The binder covers a largely helical surface of a bacterial metallothionein repressor, where aromatic and aliphatic side chains lie among charged and polar ones. It is a 76-residue minibinder and meets this surface with two helices and the loop between them. All structures and outcomes here are computed, and every verdict on binding rests on how a predicted interface is rated, with nothing measured.

The target sequence is: MTDHSGKILNQAKAQRMAEFFGVLGDANRWRILSALATGEMRVGELAAAVEMSESAVSHQLRTLRTARLVSYRKEGRNVIYRLKDHHILNLYRDASEHLDEPEDGHTH

The starting binder is: SSLARIATSLVELAESIVASAAEEPENDDVYAETKEFLAASRQIVRRLAGDDQAFLDRLSRRLDRAEERLDRARNQ

Structure prediction before any mutation:
């Protein structure tokens, strides 16, 4: 429903997300995860959506699959990727909303 | 606070990843990646908790229990 959970991160915000998380940070991984948050995709669709080569996207997907964050299924010759663990959506939303706050927005 | 919410969401994700990884206890790559994720999660939780030691202790205990679950599954 909210724009924060359904948007593919642009490069600048993905970089801020990566810097915020530090040791878990990789801007390209956050862009791929945010793209899969909008729906299932094949590698070619992901590559277009995040403006990366298919080779680079495939490499990131293998890492994300080992980390249990994405999974895939086959439909004929097509390999279709999706988020495996929807808890990543909660973390993405909470972090994204935090990064969008004004600096003095923390006082309540 | 938003930082506390993020830290809690990270621990919930870590617990879920561990549950999934425990289904493949003999997969060395999954085990290694999950241990690295837990270690990274501890570092991030410490940073996000700031001076709230009770909050940090609660989340750290959850991560400790998750790691124990992973290690128990591997040793069976």
């Amino acid at each position: 429903m909210t724009d924060h959970s359904g948007k593919i991160l642009n490069q600048a915000k993905a970089q801020r997300m990566a810097e915020f998380f530090g040791v878990l940070g990789d801007a390209n991984r956050w862009r791929i995860l945010s793209a899969l948050a909008t729906g299932e995709m094949r590698v070619g669709e992901l590559a277009a959506a995040v403006e990366m080569s298919e080779s680079a996207v495939s490499h990131q997907l293998r890492t994300l699959r080992t980390a249990r964050l994405v999974s895939y299924r086959k439909e004929g010759r097509n390999v279709i990727y999706r988020l495996k663990d929807h808890h990543i959506l909660n973390l993405y939303r909470d972090a994204s909303e935090h990064l969008d706050e004004p600096e003095d927005g923390h006082t309540h | 606070s938003s930082l506390a919410r993020i830290a809690t969401s990270l621990v919930e994700l870590a617990e879920s990843i561990v549950a999934s990884a425990a289904e493949e206890p003999e997969n060395d790559d999954v085990y290694a990646e999950t241990k690295e994720f837990l270690a990274a999660s501890r570092q991030i939780v410490r940073r996000l908790a700031g001076d709230d030691q009770a909050f940090l202790d609660r989340l750290s205990r959850r991560l400790d229990r998750a790691e124990e679950r992973l290690d128990r599954a591997r040793n069976q």

In the starting model, the binder's first helix runs from the target's Phe20 and His98, past Asp94, Leu91 and His87, to Arg68. The second returns across the target's Thr66, Ala67, Leu24, Val23 and Phe21.

The first step, V30T+F37M, comes out far behind in the prediction. Both mutations are in the second helix, where Val30 lies against the target's Arg68 and Phe37 against its Leu24. The variant cannot be placed reliably, so whether the new hydroxyl or the missing ring matters more is unknown.

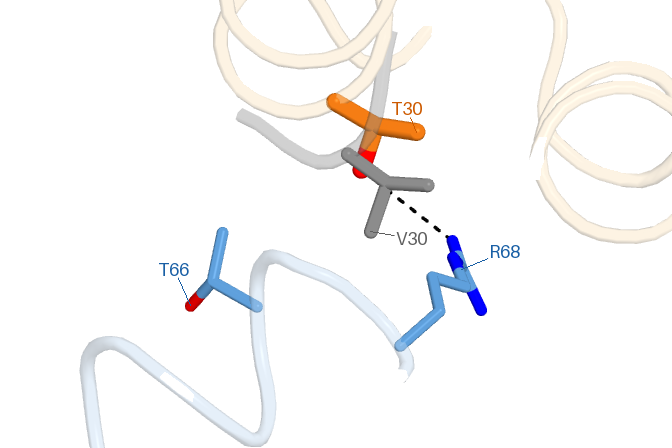
V30T near the target's Thr66 and Arg68, with the old side chain gray, the new one orange and target residues blue. Throughout, dashed lines are the polar contacts of just the one model drawn; only those that persist from model to model count as bonds in the text.

S9H+S20Q, in the first helix, is a large predicted loss. His9 keeps serine's hydrogen bond to the target's Asp94 but gives up the contact with Leu91. Gln20 trades a hydrogen bond to the target's Arg68 for one to Lys84, while still touching Arg68. The binder's Ser16 also loses its bond to His87, and Val30 leaves Arg68, so the cost may be spread around.

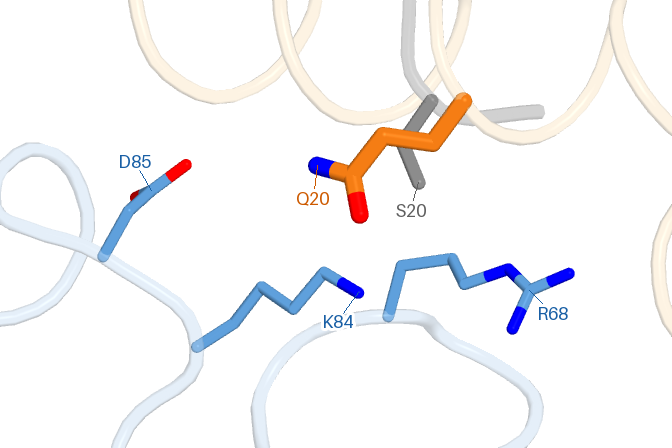
S20Q with the target's Arg68, Lys84 and Asp85.

With L3F+R5V the modelled interface deteriorates sharply. In the starting design, Leu3 rests against the target's Phe20 and His98, and Arg5 forms a salt bridge with Asp94. Valine cannot supply that charge, and phenylalanine may be too bulky, but no dependable model emerges to check either idea.

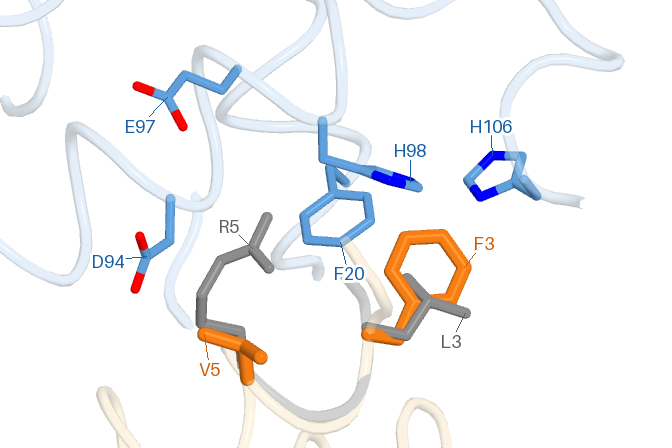
R5V and L3F overlaid on the earlier pose, with the target's Phe20, Asp94, Glu97, His98 and His106.

F37L+Q43F is predicted to weaken binding greatly. It removes the ring beside the target's Leu24 and puts one where Gln43 meets Val23, leaving the binder's position uncertain. Both variants without Phe37 fare badly, which suggests the ring matters, although each carries a second mutation.

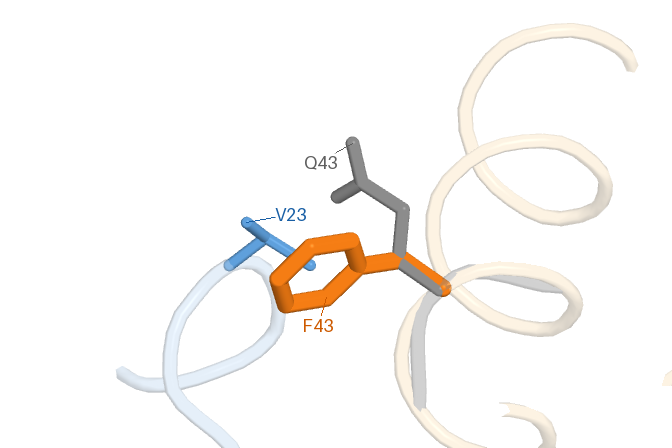
Q43F overlaid on the earlier pose, beside the target's Val23.

E12T+R47Y also falls far behind in the prediction, with no trustworthy placement. Glu12 only grazes the target's His87, whereas Arg47, in the second helix, hydrogen bonds to the backbone of Phe20. Losing that bond is the likelier cause, though the pair cannot prove it.

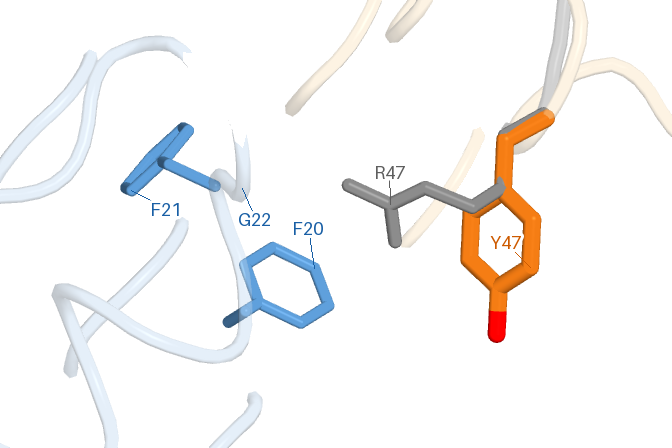
R47Y near the target's Phe20, Phe21 and Gly22.

I17L is a predicted gain and becomes the best design so far. Ile17, in the first helix, touches the target's Arg68, and leucine reaches Leu69 as well. Moving the side-chain branch one carbon outward seems to fit this nonpolar spot better, and leucine also favors a helix. The gain comes even though the binder's Ser16 loses a hydrogen bond to Asp85 and Val30 loses touch with Arg68.

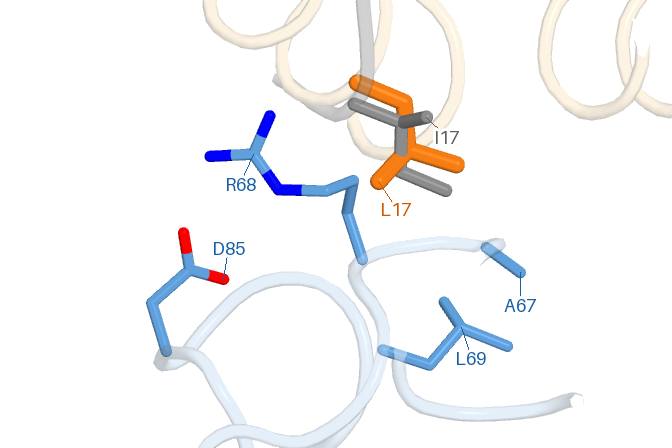
I17L among the target's Ala67, Arg68, Leu69 and Asp85.

Adding S9R+A40G improves the modelled interface, and both mutations are carried forward. Arg9 turns serine's hydrogen bond with the target's Asp94 into a salt bridge and lays its long chain against Asn90 and Leu91. Gly40 all but gives up alanine's contacts with Val23 and Leu24. Meanwhile the binder's Leu10 picks up Leu24, and Val30 regains Arg68. Arginine offers the more obvious explanation, but glycine may help the helices settle.

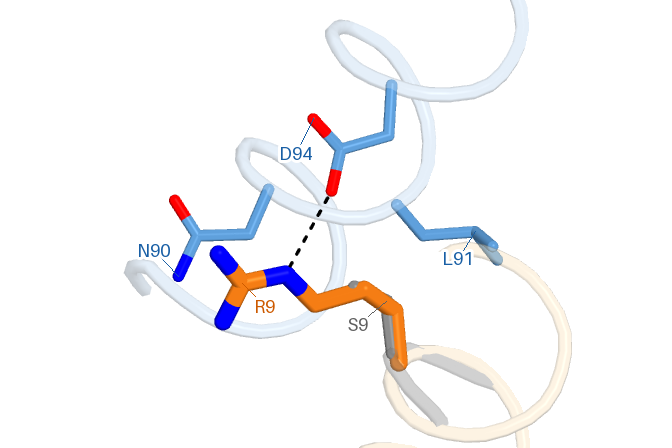
S9R with the target's Asn90, Leu91 and Asp94.

The prediction puts I6M+A21T well behind the best design so far and finds no convincing arrangement for it. Ile6 nestles among the target's Phe20, Phe21, Asp94, Ala95 and His98, while Ala21 merely brushes Arg68. A flexible methionine may fill that pocket less well than a compact isoleucine, though threonine, a poorer helix former than alanine, could contribute.

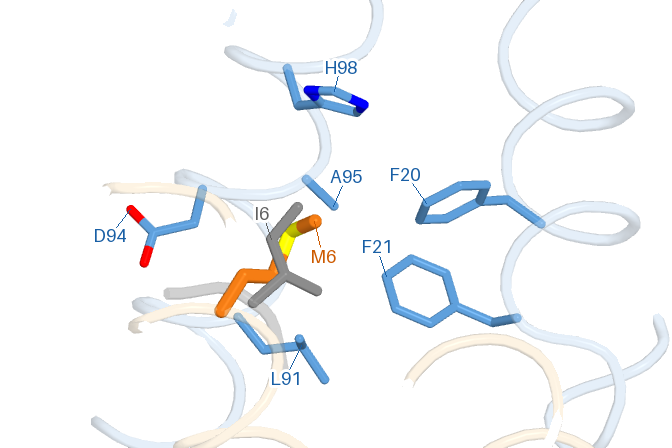
I6M surrounded by the target's Phe20, Phe21, Leu91, Asp94, Ala95 and His98.

L3V+R5F+S20R brings a heavy predicted loss. It shortens the side chain against the target's Phe20 and His98, removes the positive charge beside Asp94, and replaces the serine bonded to Arg68 with another arginine. Repulsion there is plausible, but the variant's contacts are too uncertain to read.

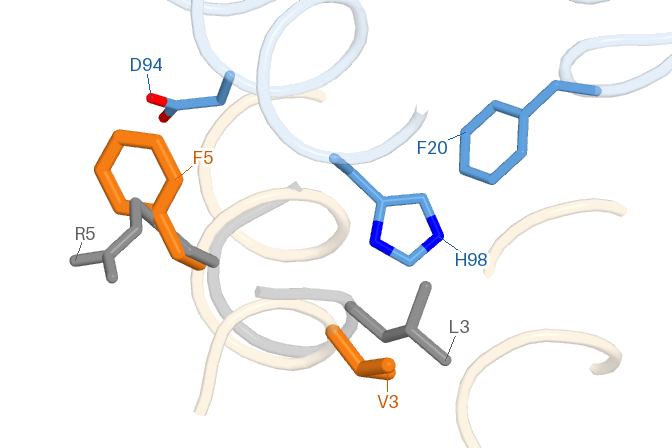
R5F and L3V overlaid on the earlier pose, with the target's Phe20, Asp94 and His98.

S16A+I44L+R47E comes out behind in the prediction. Ala16 still touches the target's His87 but cannot hydrogen bond to it. Leu44 keeps Phe21 and loses Leu24, and Glu47, unable to donate arginine's bond to the Phe20 backbone, makes no lasting contact. The binder's Ile6 also slips off Phe21. A new contact between its Glu33 and the target's Ala67 apparently does not compensate.

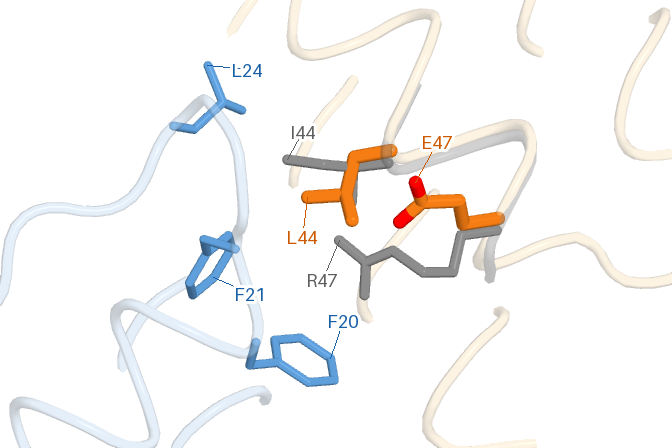
I44L and R47E with the target's Phe20, Phe21 and Leu24.

A21F leaves predicted binding essentially unchanged and is not kept. Alanine is at the margin of the target's Arg68, and the larger ring finds no stable partner. The binder's Ser16 loses its hydrogen bond to His87 without evident cost, so that bond may be dispensable.

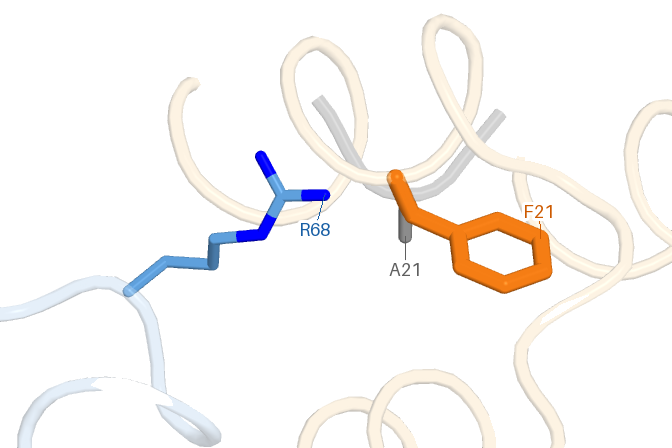
A21F near the target's Arg68.

For R9E+L13H+R47D, the predicted loss is large and the binding geometry unresolved. Glu9 puts a negative charge where arginine pairs with the target's Asp94. His13 brings a polar ring to leucine's seat among Leu69, His87 and Ile88, and Asp47 cannot donate a bond to the Phe20 backbone. Any of these could be responsible.

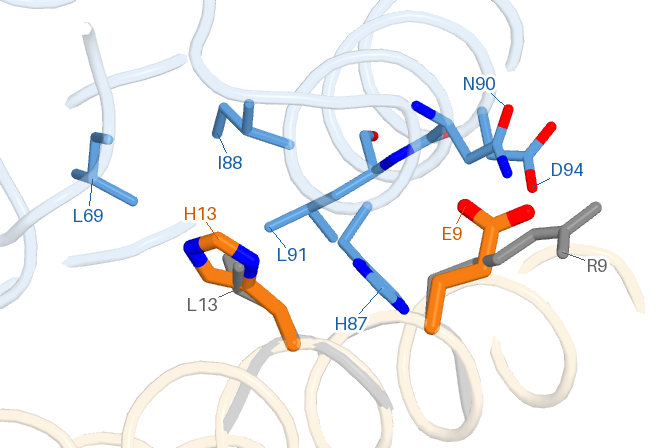
L13H and R9E overlaid on the earlier pose, with the target's Leu69, His87, Ile88, Asn90, Leu91 and Asp94.

The modelled interface deteriorates badly with E12L+S16T+E24D, and no firm placement is found. At this stage Glu12 and the loop's Glu24 make only glancing contact with the target's His87 and Arg68, respectively, so their contacts explain little. Ser16 sits directly against His87, where threonine's extra methyl might crowd the interface or strain the helix.

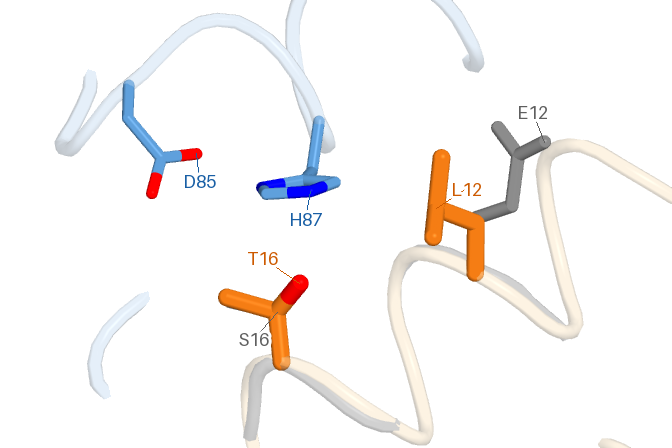
S16T and E12L overlaid on the earlier pose, with the target's Asp85 and His87.

S16T+G40L+R47F is likewise predicted to bind much more weakly, with its position in doubt. Threonine again replaces the serine at the target's His87, leucine adds bulk in what may be a narrow gap beside Val23 and Leu24, and phenylalanine removes the bond to the Phe20 backbone. Their effects cannot be separated.

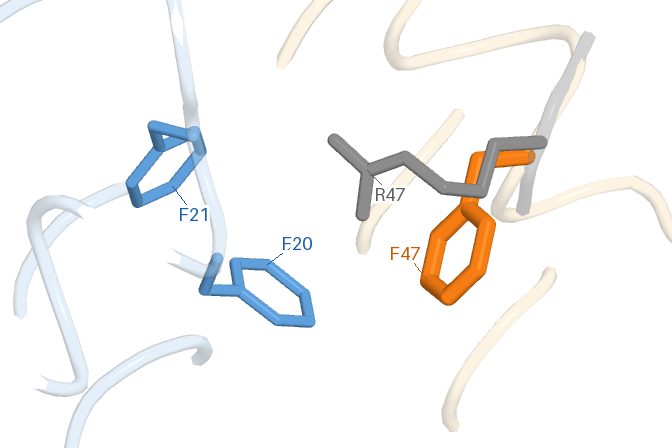
R47F overlaid on the earlier pose, with the target's Phe20 and Phe21.

R9L alone produces a large predicted loss, and the binder no longer docks convincingly. Leucine could in principle cover the target's Leu91, but it offers Asp94 neither arginine's charge nor serine's hydrogen bond. A polar partner for Asp94 therefore seems important here, though perhaps not sufficient, since His9 keeps such a bond in a variant that fares poorly.

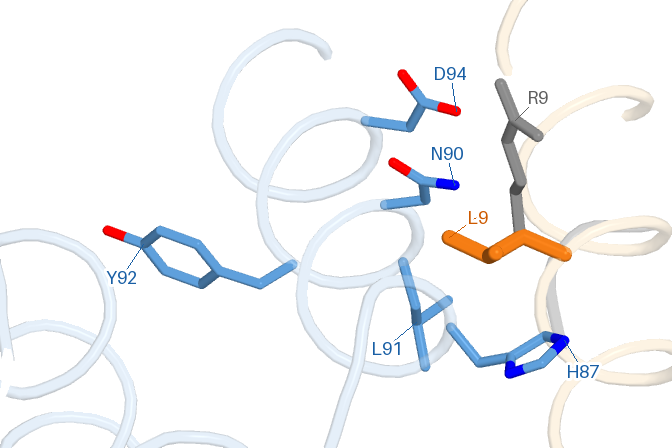
R9L overlaid on the earlier pose, with the target's His87, Asn90, Leu91, Tyr92 and Asp94.

S20D+E33A+I44V is predicted to strengthen binding, and all three mutations are kept. Asp20 exchanges serine's hydrogen bond to the target's Arg68 for a salt bridge with Lys84. Ala33 fits against Thr66 and Ala67, where glutamate only skims Thr66. Val44 preserves contact with both Phe21 and Leu24, which the earlier leucine does not, while the binder's Val30 drops away from Arg68. Charge pairing and a closer fit may both contribute.

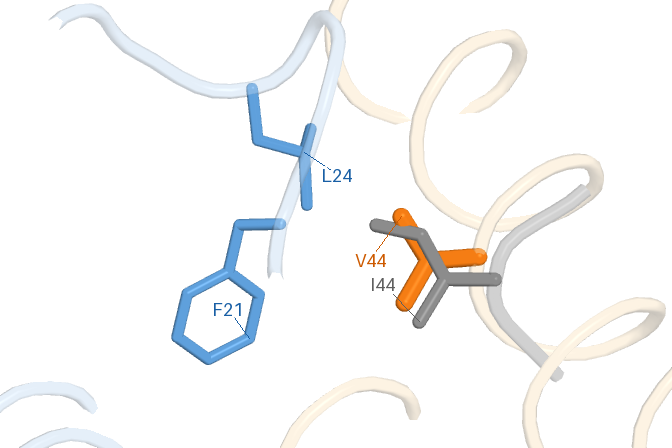
I44V with the target's Phe21 and Leu24.

This is the best design overall. It carries S9R+I17L+S20D+E33A+A40G+I44V and comes out far ahead of the start in the prediction, with a confidently modelled interface.

Its sequence is: SSLARIATRLVELAESLVADAAEEPENDDVYAATKEFLAGSRQVVRRLAGDDQAFLDRLSRRLDRAEERLDRARNQ

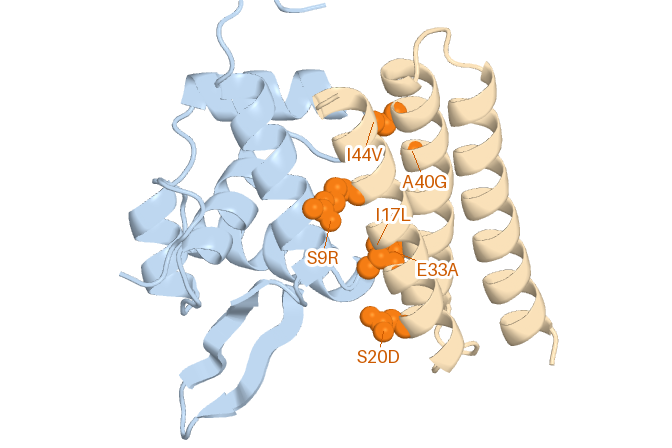
The whole final complex, with the target pale blue, the binder pale orange and the side chains that differ from the start as orange spheres.

The predictions favor a binder with a closely fitted nonpolar center. The binder's Leu3, Ile6 and Leu48 cover the target's Phe20, while Leu10, Phe37 and a β-branched residue at 44 gather around Leu24. Leu13 and Leu17 meet the target's Leu69, with leucine preferred to isoleucine at 17 in a direct comparison. Around this center, the predictions favor complementary polar groups: Arg5 and Arg9 for the target's Asp94, Asp20 for Lys84, Glu24 for Arg68, and Arg47 for the Phe20 backbone. Small residues appear to suit binder positions 16, 33 and 40.

The clearest thing to avoid is leucine in place of Arg9, and a ring at 21 brings no predicted benefit. Replacing Leu3, Arg5, Ile6, Leu13, Phe37 or Arg47, or putting threonine at 16 or glutamine or arginine at 20, always accompanies a predicted loss. Those mutations all come in combinations, so each is a weaker warning on its own.